Side-chain substitutions in a minibinder against a DUF4019 protein

The starting design is a 79-residue minibinder that rests a helix and a strand against its target, a DUF4019 domain-containing protein from a Betaproteobacteria bacterium.

Starting binder: MSEEDKKKIKKLEKELKEEIKDLDDDLEIMKKVVRLVRKYKIKSPLITLNVPMDDGITYRFIVGNKGGIVLPLAPFPVN

Target: MIRSFRNRAQRSVAVICAAWLVAGFALAQDPKATAAQGAAREWLALADRADAQASWSAAGKKFQAAMPVTGWADALAKARTPMGSVKSRTIFKTDFTKSFPGAPDGDYALIVYTTRFANKAEGHETLTLERESDGKWRVVGYFIR

Here is the predicted structure of the unmutated complex.
Amino acid sequence: MIRSFRNRAQRSVAVICAAWLVAGFALAQDPKATAAQGAAREWLALADRADAQASWSAAGKKFQAAMPVTGWADALAKARTPMGSVKSRTIFKTDFTKSFPGAPDGDYALIVYTTRFANKAEGHETLTLERESDGKWRVVGYFIR
Amino acid sequence: MSEEDKKKIKKLEKELKEEIKDLDDDLEIMKKVVRLVRKYKIKSPLITLNVPMDDGITYRFIVGNKGGIVLPLAPFPVN
């Protein structure tokens, strides 16, 4: 009688532990997403400081070729100054695609954020990143709505 | 920017407004921007689009258009 109760408790504990291991394994499965999201976070820190030169210099070659740094400085200031400081930023989703509109096939990531700004409570940011030939993820687009 | 491109951009902005007014997905919006820049055969290598929406917000799109690549770099709300 007592041995059967201990066996049920051990089976219940094992099931809980297996669920935690599976959940932990699933969260650790996407090193590509971790790399793209890390690059995005580093780039956003530059944009959040209104550092147009640094954010332009850290951006991808397609971004730099399409827009001179002076144009980017104006665009970044116009986009971010009215918003105020970032109060919170949360990844809503991360998508990967080989095909990106208007660009050659490659490795692209779209990272969508829900962002609360001081002057806009429900902001949305989308970063587009490209994995360049050196294996690094670099920004090629920044949408803020 | 040529006067021809200026006329085309005005038409493009009106068509873009209609195509994106019910969209909430930035990738789908980017697809519309690229398609319309190509449809209207805009030649300018850096394009600014100003799209007034029905909610009173104007979205500014900055679009690279060079070397056969059409790259929507940013939309921003402009109030």

All structures and binding outcomes here are computed predictions, with no measurements behind them.

The binder's third strand forms backbone hydrogen bonds from V70, L73 and P75 to target G102, Y142 and I144, respectively. Its second helix sets L27, M30 and V34 against the target loop F100 to G102, while binder D26 forms a salt bridge with target R145. Each design below makes one substitution in the best binder so far, called the incumbent.

L71F, in the third strand, is predicted to bind worse than the starting design. Leucine lies against target K62 and F100; phenylalanine keeps both and also reaches target A103 and V140. The ring may fit less comfortably, but the contacts show no clear cause.

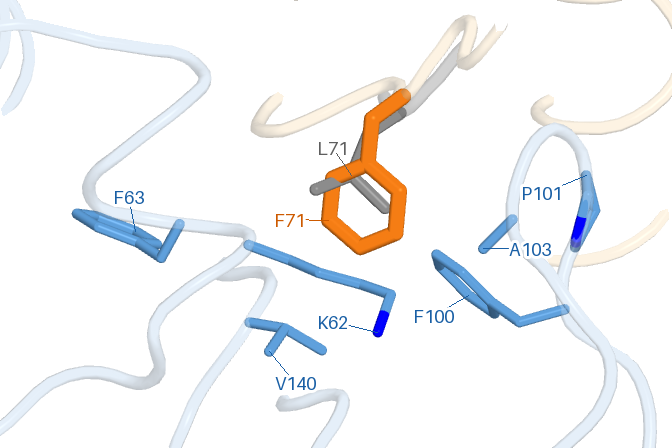
L71F near target K62, F100, A103 and V140, with the old side chain gray, the new one orange and target residues blue. Throughout, dashed lines are the polar contacts of just the one model drawn; the text counts only contacts that most of the models share.

D25K gives much lower predicted affinity. The aspartate, in a binder loop, only grazes target R145, yet the lysine design cannot be placed reliably. Reversing a charge near that arginine may create repulsion.

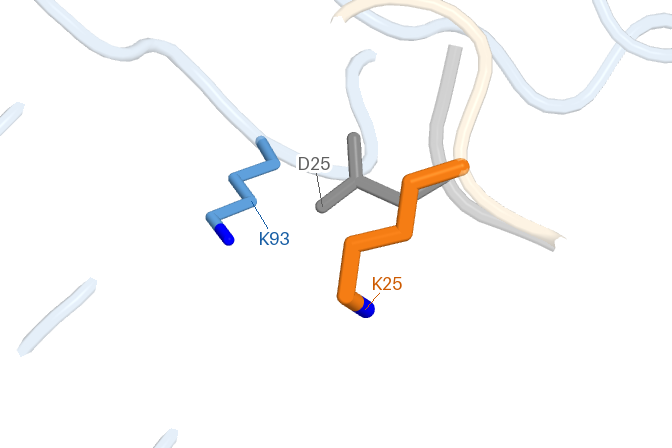
D25K, shown with target K93.

M30R is predicted to be severely damaging. Methionine extends from the second helix onto target F100 and F143, and with arginine no dependable binding arrangement emerges. A likely reason is the cost of burying a charge in this nonpolar patch.

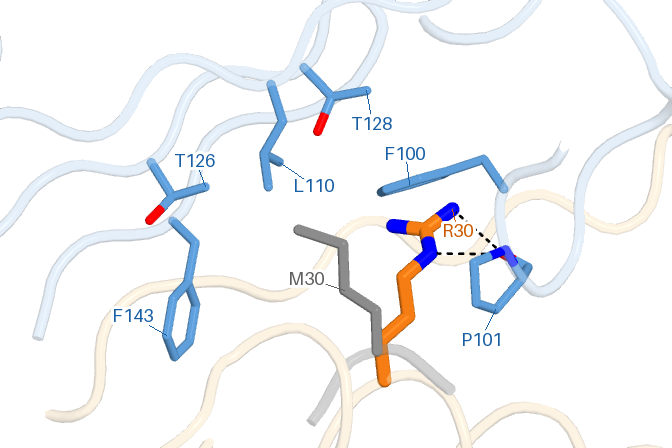
M30R among target F100, L110 and F143.

D26W makes a far poorer predicted binder. Tryptophan still touches target T126, but gives up the aspartate's hydrogen bond to it, along with the contact with target F143 and the salt bridge to target R145. Binder L27 and Y59 also lose contacts. This helix position appears to need polar pairing that bulk cannot replace.

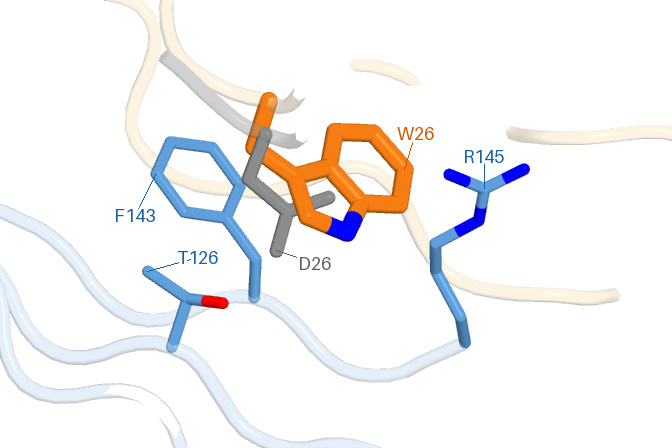
D26W beside target T126, F143 and R145.

With R60W, in the second strand, predicted affinity is lower. The substitution removes a positive charge close to target K78, which might seem helpful, but tryptophan finds no steady partner. Contacts shift elsewhere, and the separation of binder L73 from target A66 may contribute to the loss.

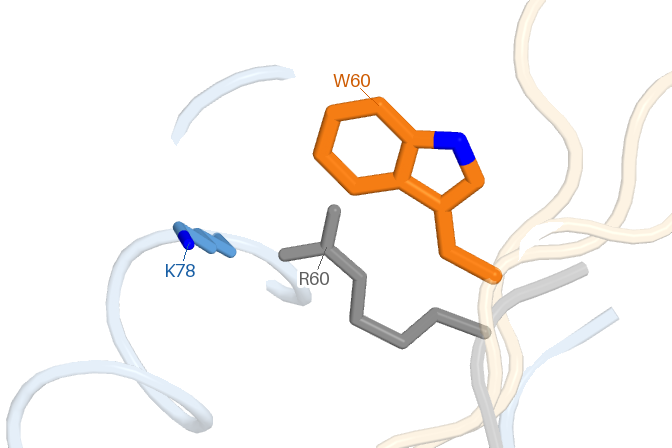
R60W and target K78.

P72M is predicted to be damaging. Proline rests on target F143, whereas methionine only brushes target Y142, and the binder shifts position. Proline restricts backbone rotation, so it may help hold the third strand in a suitable shape.

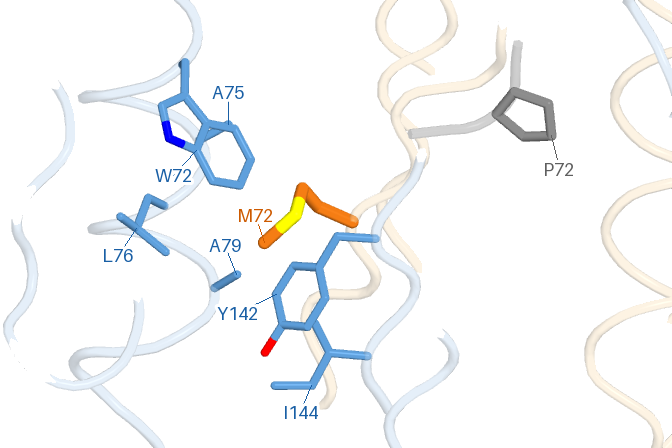
P72M near target W72, Y142 and I144, with the old binder superimposed on the new pose.

The I69F design is predicted to bind worse. In the third strand, the ring keeps isoleucine's contact with target P104 and adds target K62 and A65. Meanwhile binder Y59 leaves target R145, and binder L46 replaces I62 against target M67, suggesting that accommodating the ring disturbs the fit elsewhere.

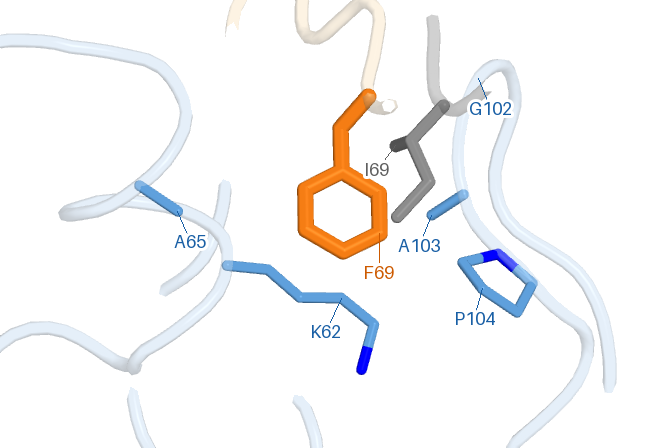
I69F with target K62, A65 and P104.

A74M is predicted to bind better. Alanine scarcely reaches target Y142 and F143, while methionine extends from the third strand to meet target W72, A75 and Y142. Its flexible, nonpolar chain probably fills unused space between the target's helix and strand. Binder R60 also no longer sits near the like charge of target K78. The A74M design becomes the incumbent.

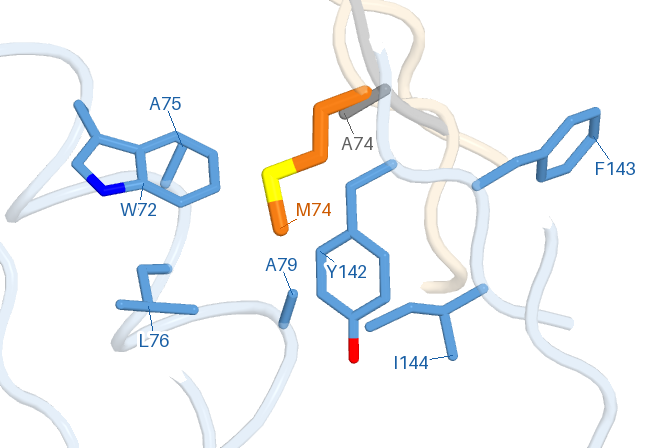
A74M among target W72, A75 and Y142.

On this background, L73F has far lower predicted affinity. Leucine nestles among target F63, A66 and M67 while its backbone bonds to target Y142. Phenylalanine loses all of these and meets target A79 instead, and the backbone bond from binder P75 to target I144 disappears. The ring seems too large to let the strand sit as before.

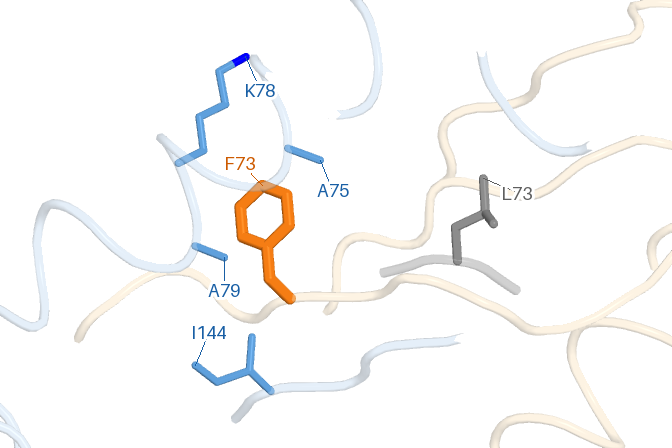
L73F near target A75, K78 and A79, with the old binder superimposed on the new pose.

L71V is a much poorer predicted binder than the incumbent. Valine loses leucine's contacts with target K62 and F100 and only skims target V140. Since phenylalanine also fared worse, this site appears to favor leucine's particular reach and shape.

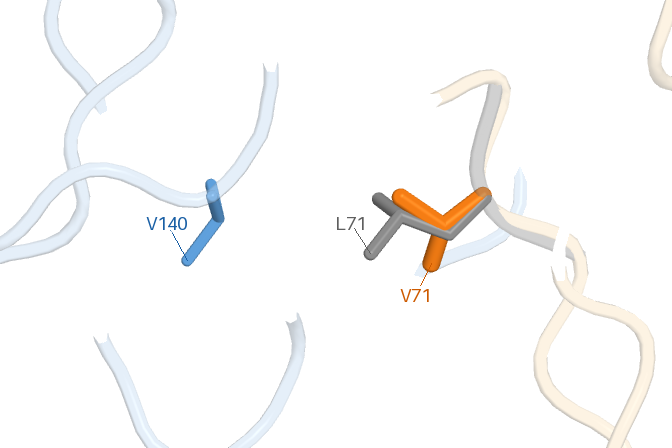
L71V beside target V140, with the old binder overlaid on the new pose.

P77K is predicted to bind far worse. Proline, at the end of the third strand, touches target M83, while lysine makes no lasting contact and neighboring binder F76 parts from target K78. Lost packing and a positive charge near target K120 may both contribute.

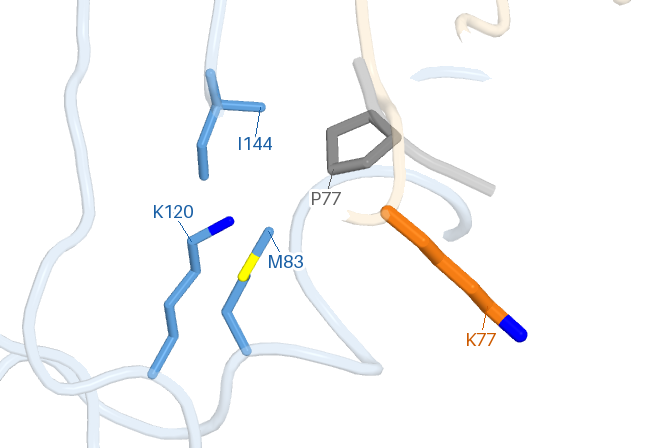
P77K with target M83, K120 and I144.

Predicted affinity is much lower with R38Q, in the second helix. Both arginine and glutamine make only glancing contact with target G102. Binder R60 returns to the vicinity of target K78, but the contacts do not readily explain so large a loss.

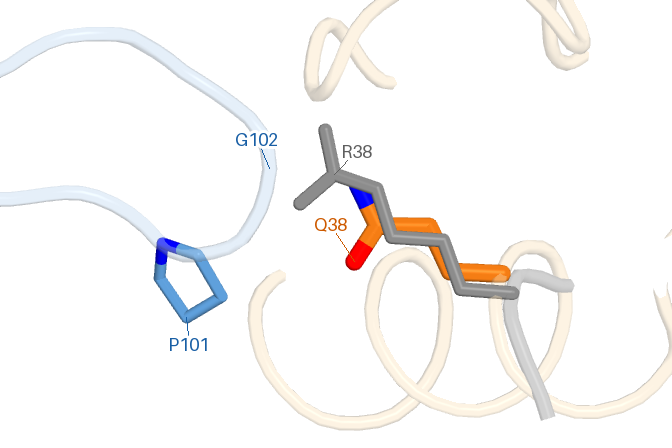
R38Q near target P101 and G102, with the old binder overlaid on the new pose.

F76L is predicted to be highly damaging. In the incumbent, this third-strand ring lies against K78 and A79 of a target helix; with leucine, the binder's placement becomes uncertain. A broad, flat side chain may be needed to cover that surface.

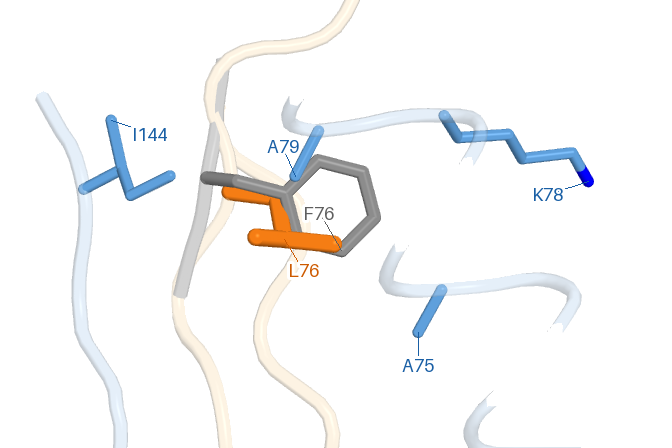
F76L with target A75, K78 and A79.

L73I is predicted to be tolerated, with little change either way. Isoleucine loses target F63 but keeps target A66 and M67 and the backbone bond to target Y142. Unlike phenylalanine, a side chain of leucine's size apparently leaves the strand in place. The incumbent retains leucine.

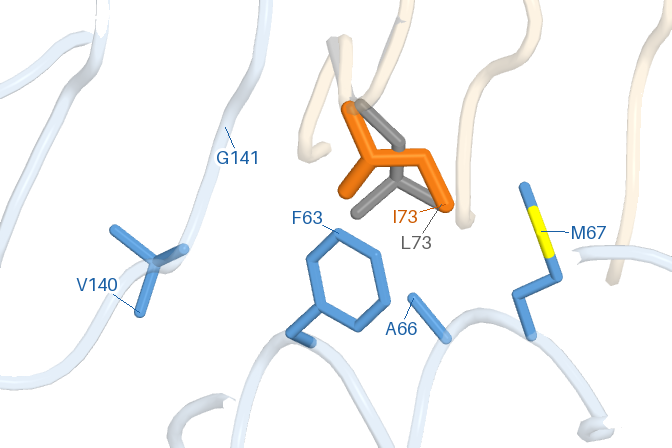
L73I among target F63, A66 and M67.

P77D yields a far poorer predicted binder. It replaces the proline that touches target M83, and no trustworthy model of the complex results. Losing that packing or proline's rigidity could be responsible, though there are no new contacts to judge by.

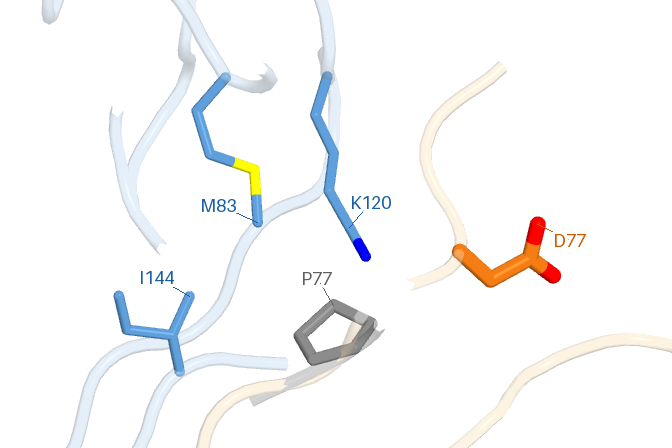
P77D near target M83 and K120, with the variant superimposed on the earlier design's pose.

The F76I design is predicted to bind much worse. Isoleucine keeps target A79 but trades target K78 for A75, and binder R60 again approaches target K78. Together with F76L, this suggests that nonpolar character alone cannot stand in for the aromatic ring.

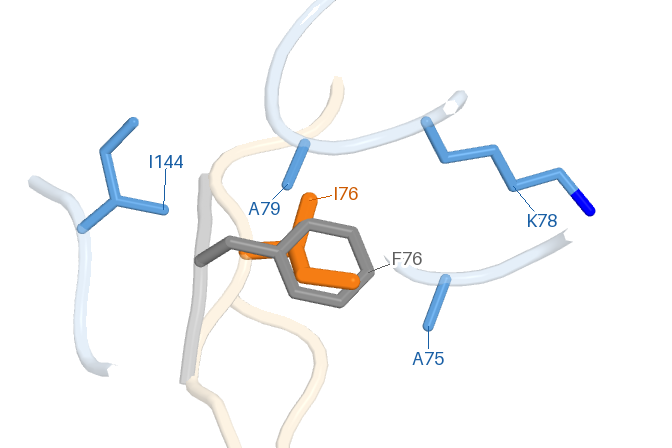
F76I beside target A75, K78 and A79.

With P75Q, predicted affinity is higher. Glutamine preserves proline's contact with target F143 and backbone bond to target I144. It adds a backbone bond to target Y142 and a side-chain hydrogen bond to the backbone of target I144. Proline has no backbone NH to donate, so replacing it plausibly completes the strand pairing. Binder M30, F61 and I69 also gain contacts with target L110, F143 and A103, respectively. The incumbent is now A74M/P75Q.

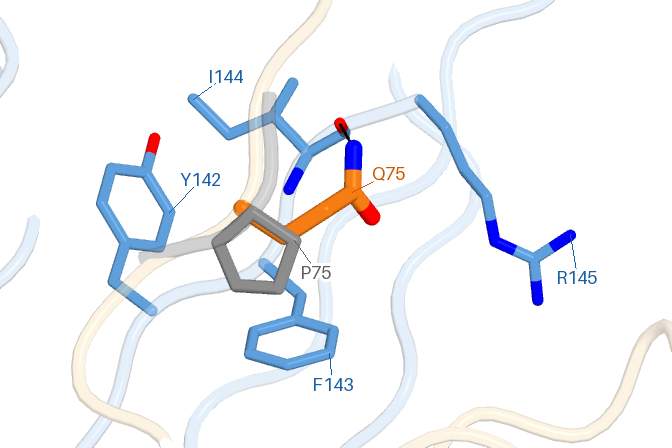
P75Q alongside target Y142, F143 and I144.

P77D, made again in this incumbent, leaves predicted affinity about the same. Aspartate exchanges the contact with target M83 for a salt bridge to target K120, while binder Q75 loses its side-chain bond to target I144. The better-paired strand may now hold without proline at 77, so a substitution's effect can depend on its neighbors. The aspartate is not carried forward.

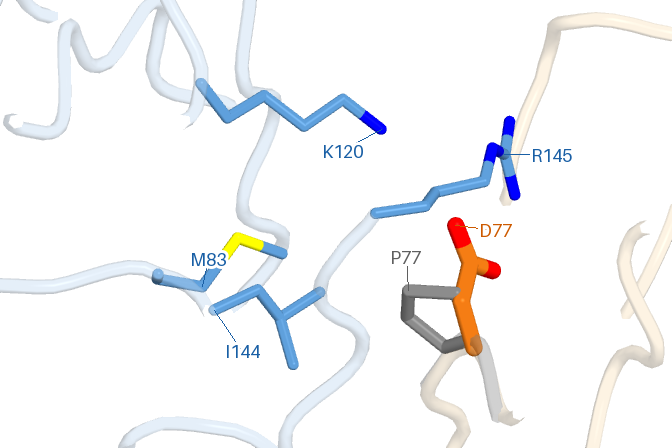
P77D with target M83, K120 and I144.

Q75G is predicted to bind about as well as the incumbent, which stays unchanged. Glycine loses the contact with target F143 and the side-chain hydrogen bond, yet keeps the backbone bonds to target Y142 and I144. This suggests that the benefit of P75Q comes mainly from its backbone.

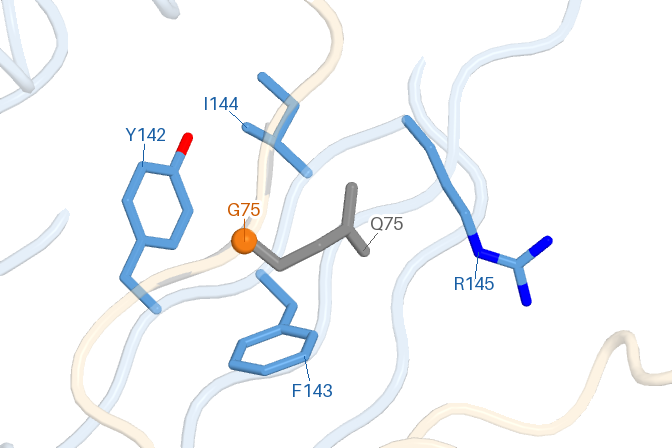
Q75G alongside target Y142, F143 and I144.

The best design overall is A74M/P75Q, which has a confidently modelled interface and is predicted to bind far better than the start.

Final binder: MSEEDKKKIKKLEKELKEEIKDLDDDLEIMKKVVRLVRKYKIKSPLITLNVPMDDGITYRFIVGNKGGIVLPLMQFPVN

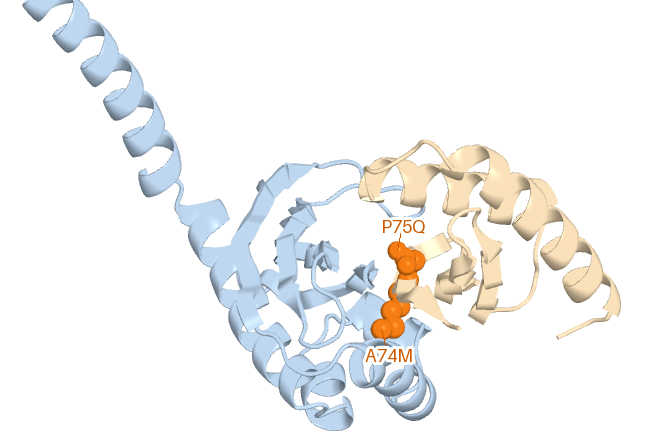
The final complex, with the target pale blue, the binder pale orange and the side chains of A74M/P75Q as orange spheres.

Against this target, the predictions favor a binder strand that pairs with target Y142 and I144 through positions 73 and 75, with a backbone NH at 75 apparently mattering more than the side chain. Along that binder strand they favor leucine at 71, proline at 72, leucine or isoleucine at 73, methionine at 74 reaching toward target W72, and phenylalanine at 76 against the target helix. Proline suits binder position 77, where aspartate is tolerated only after P75 has been replaced.

In the binder's helix, the predictions favor aspartate at 26 for target T126 and R145, nonpolar methionine at 30 for target F100 and F143, and arginine at 38, for reasons that remain unclear. They disfavor positive charge at binder positions 25, 30 and 77, aromatic replacements at 26, 60, 69, 71 and 73, and smaller side chains at 71 and 76.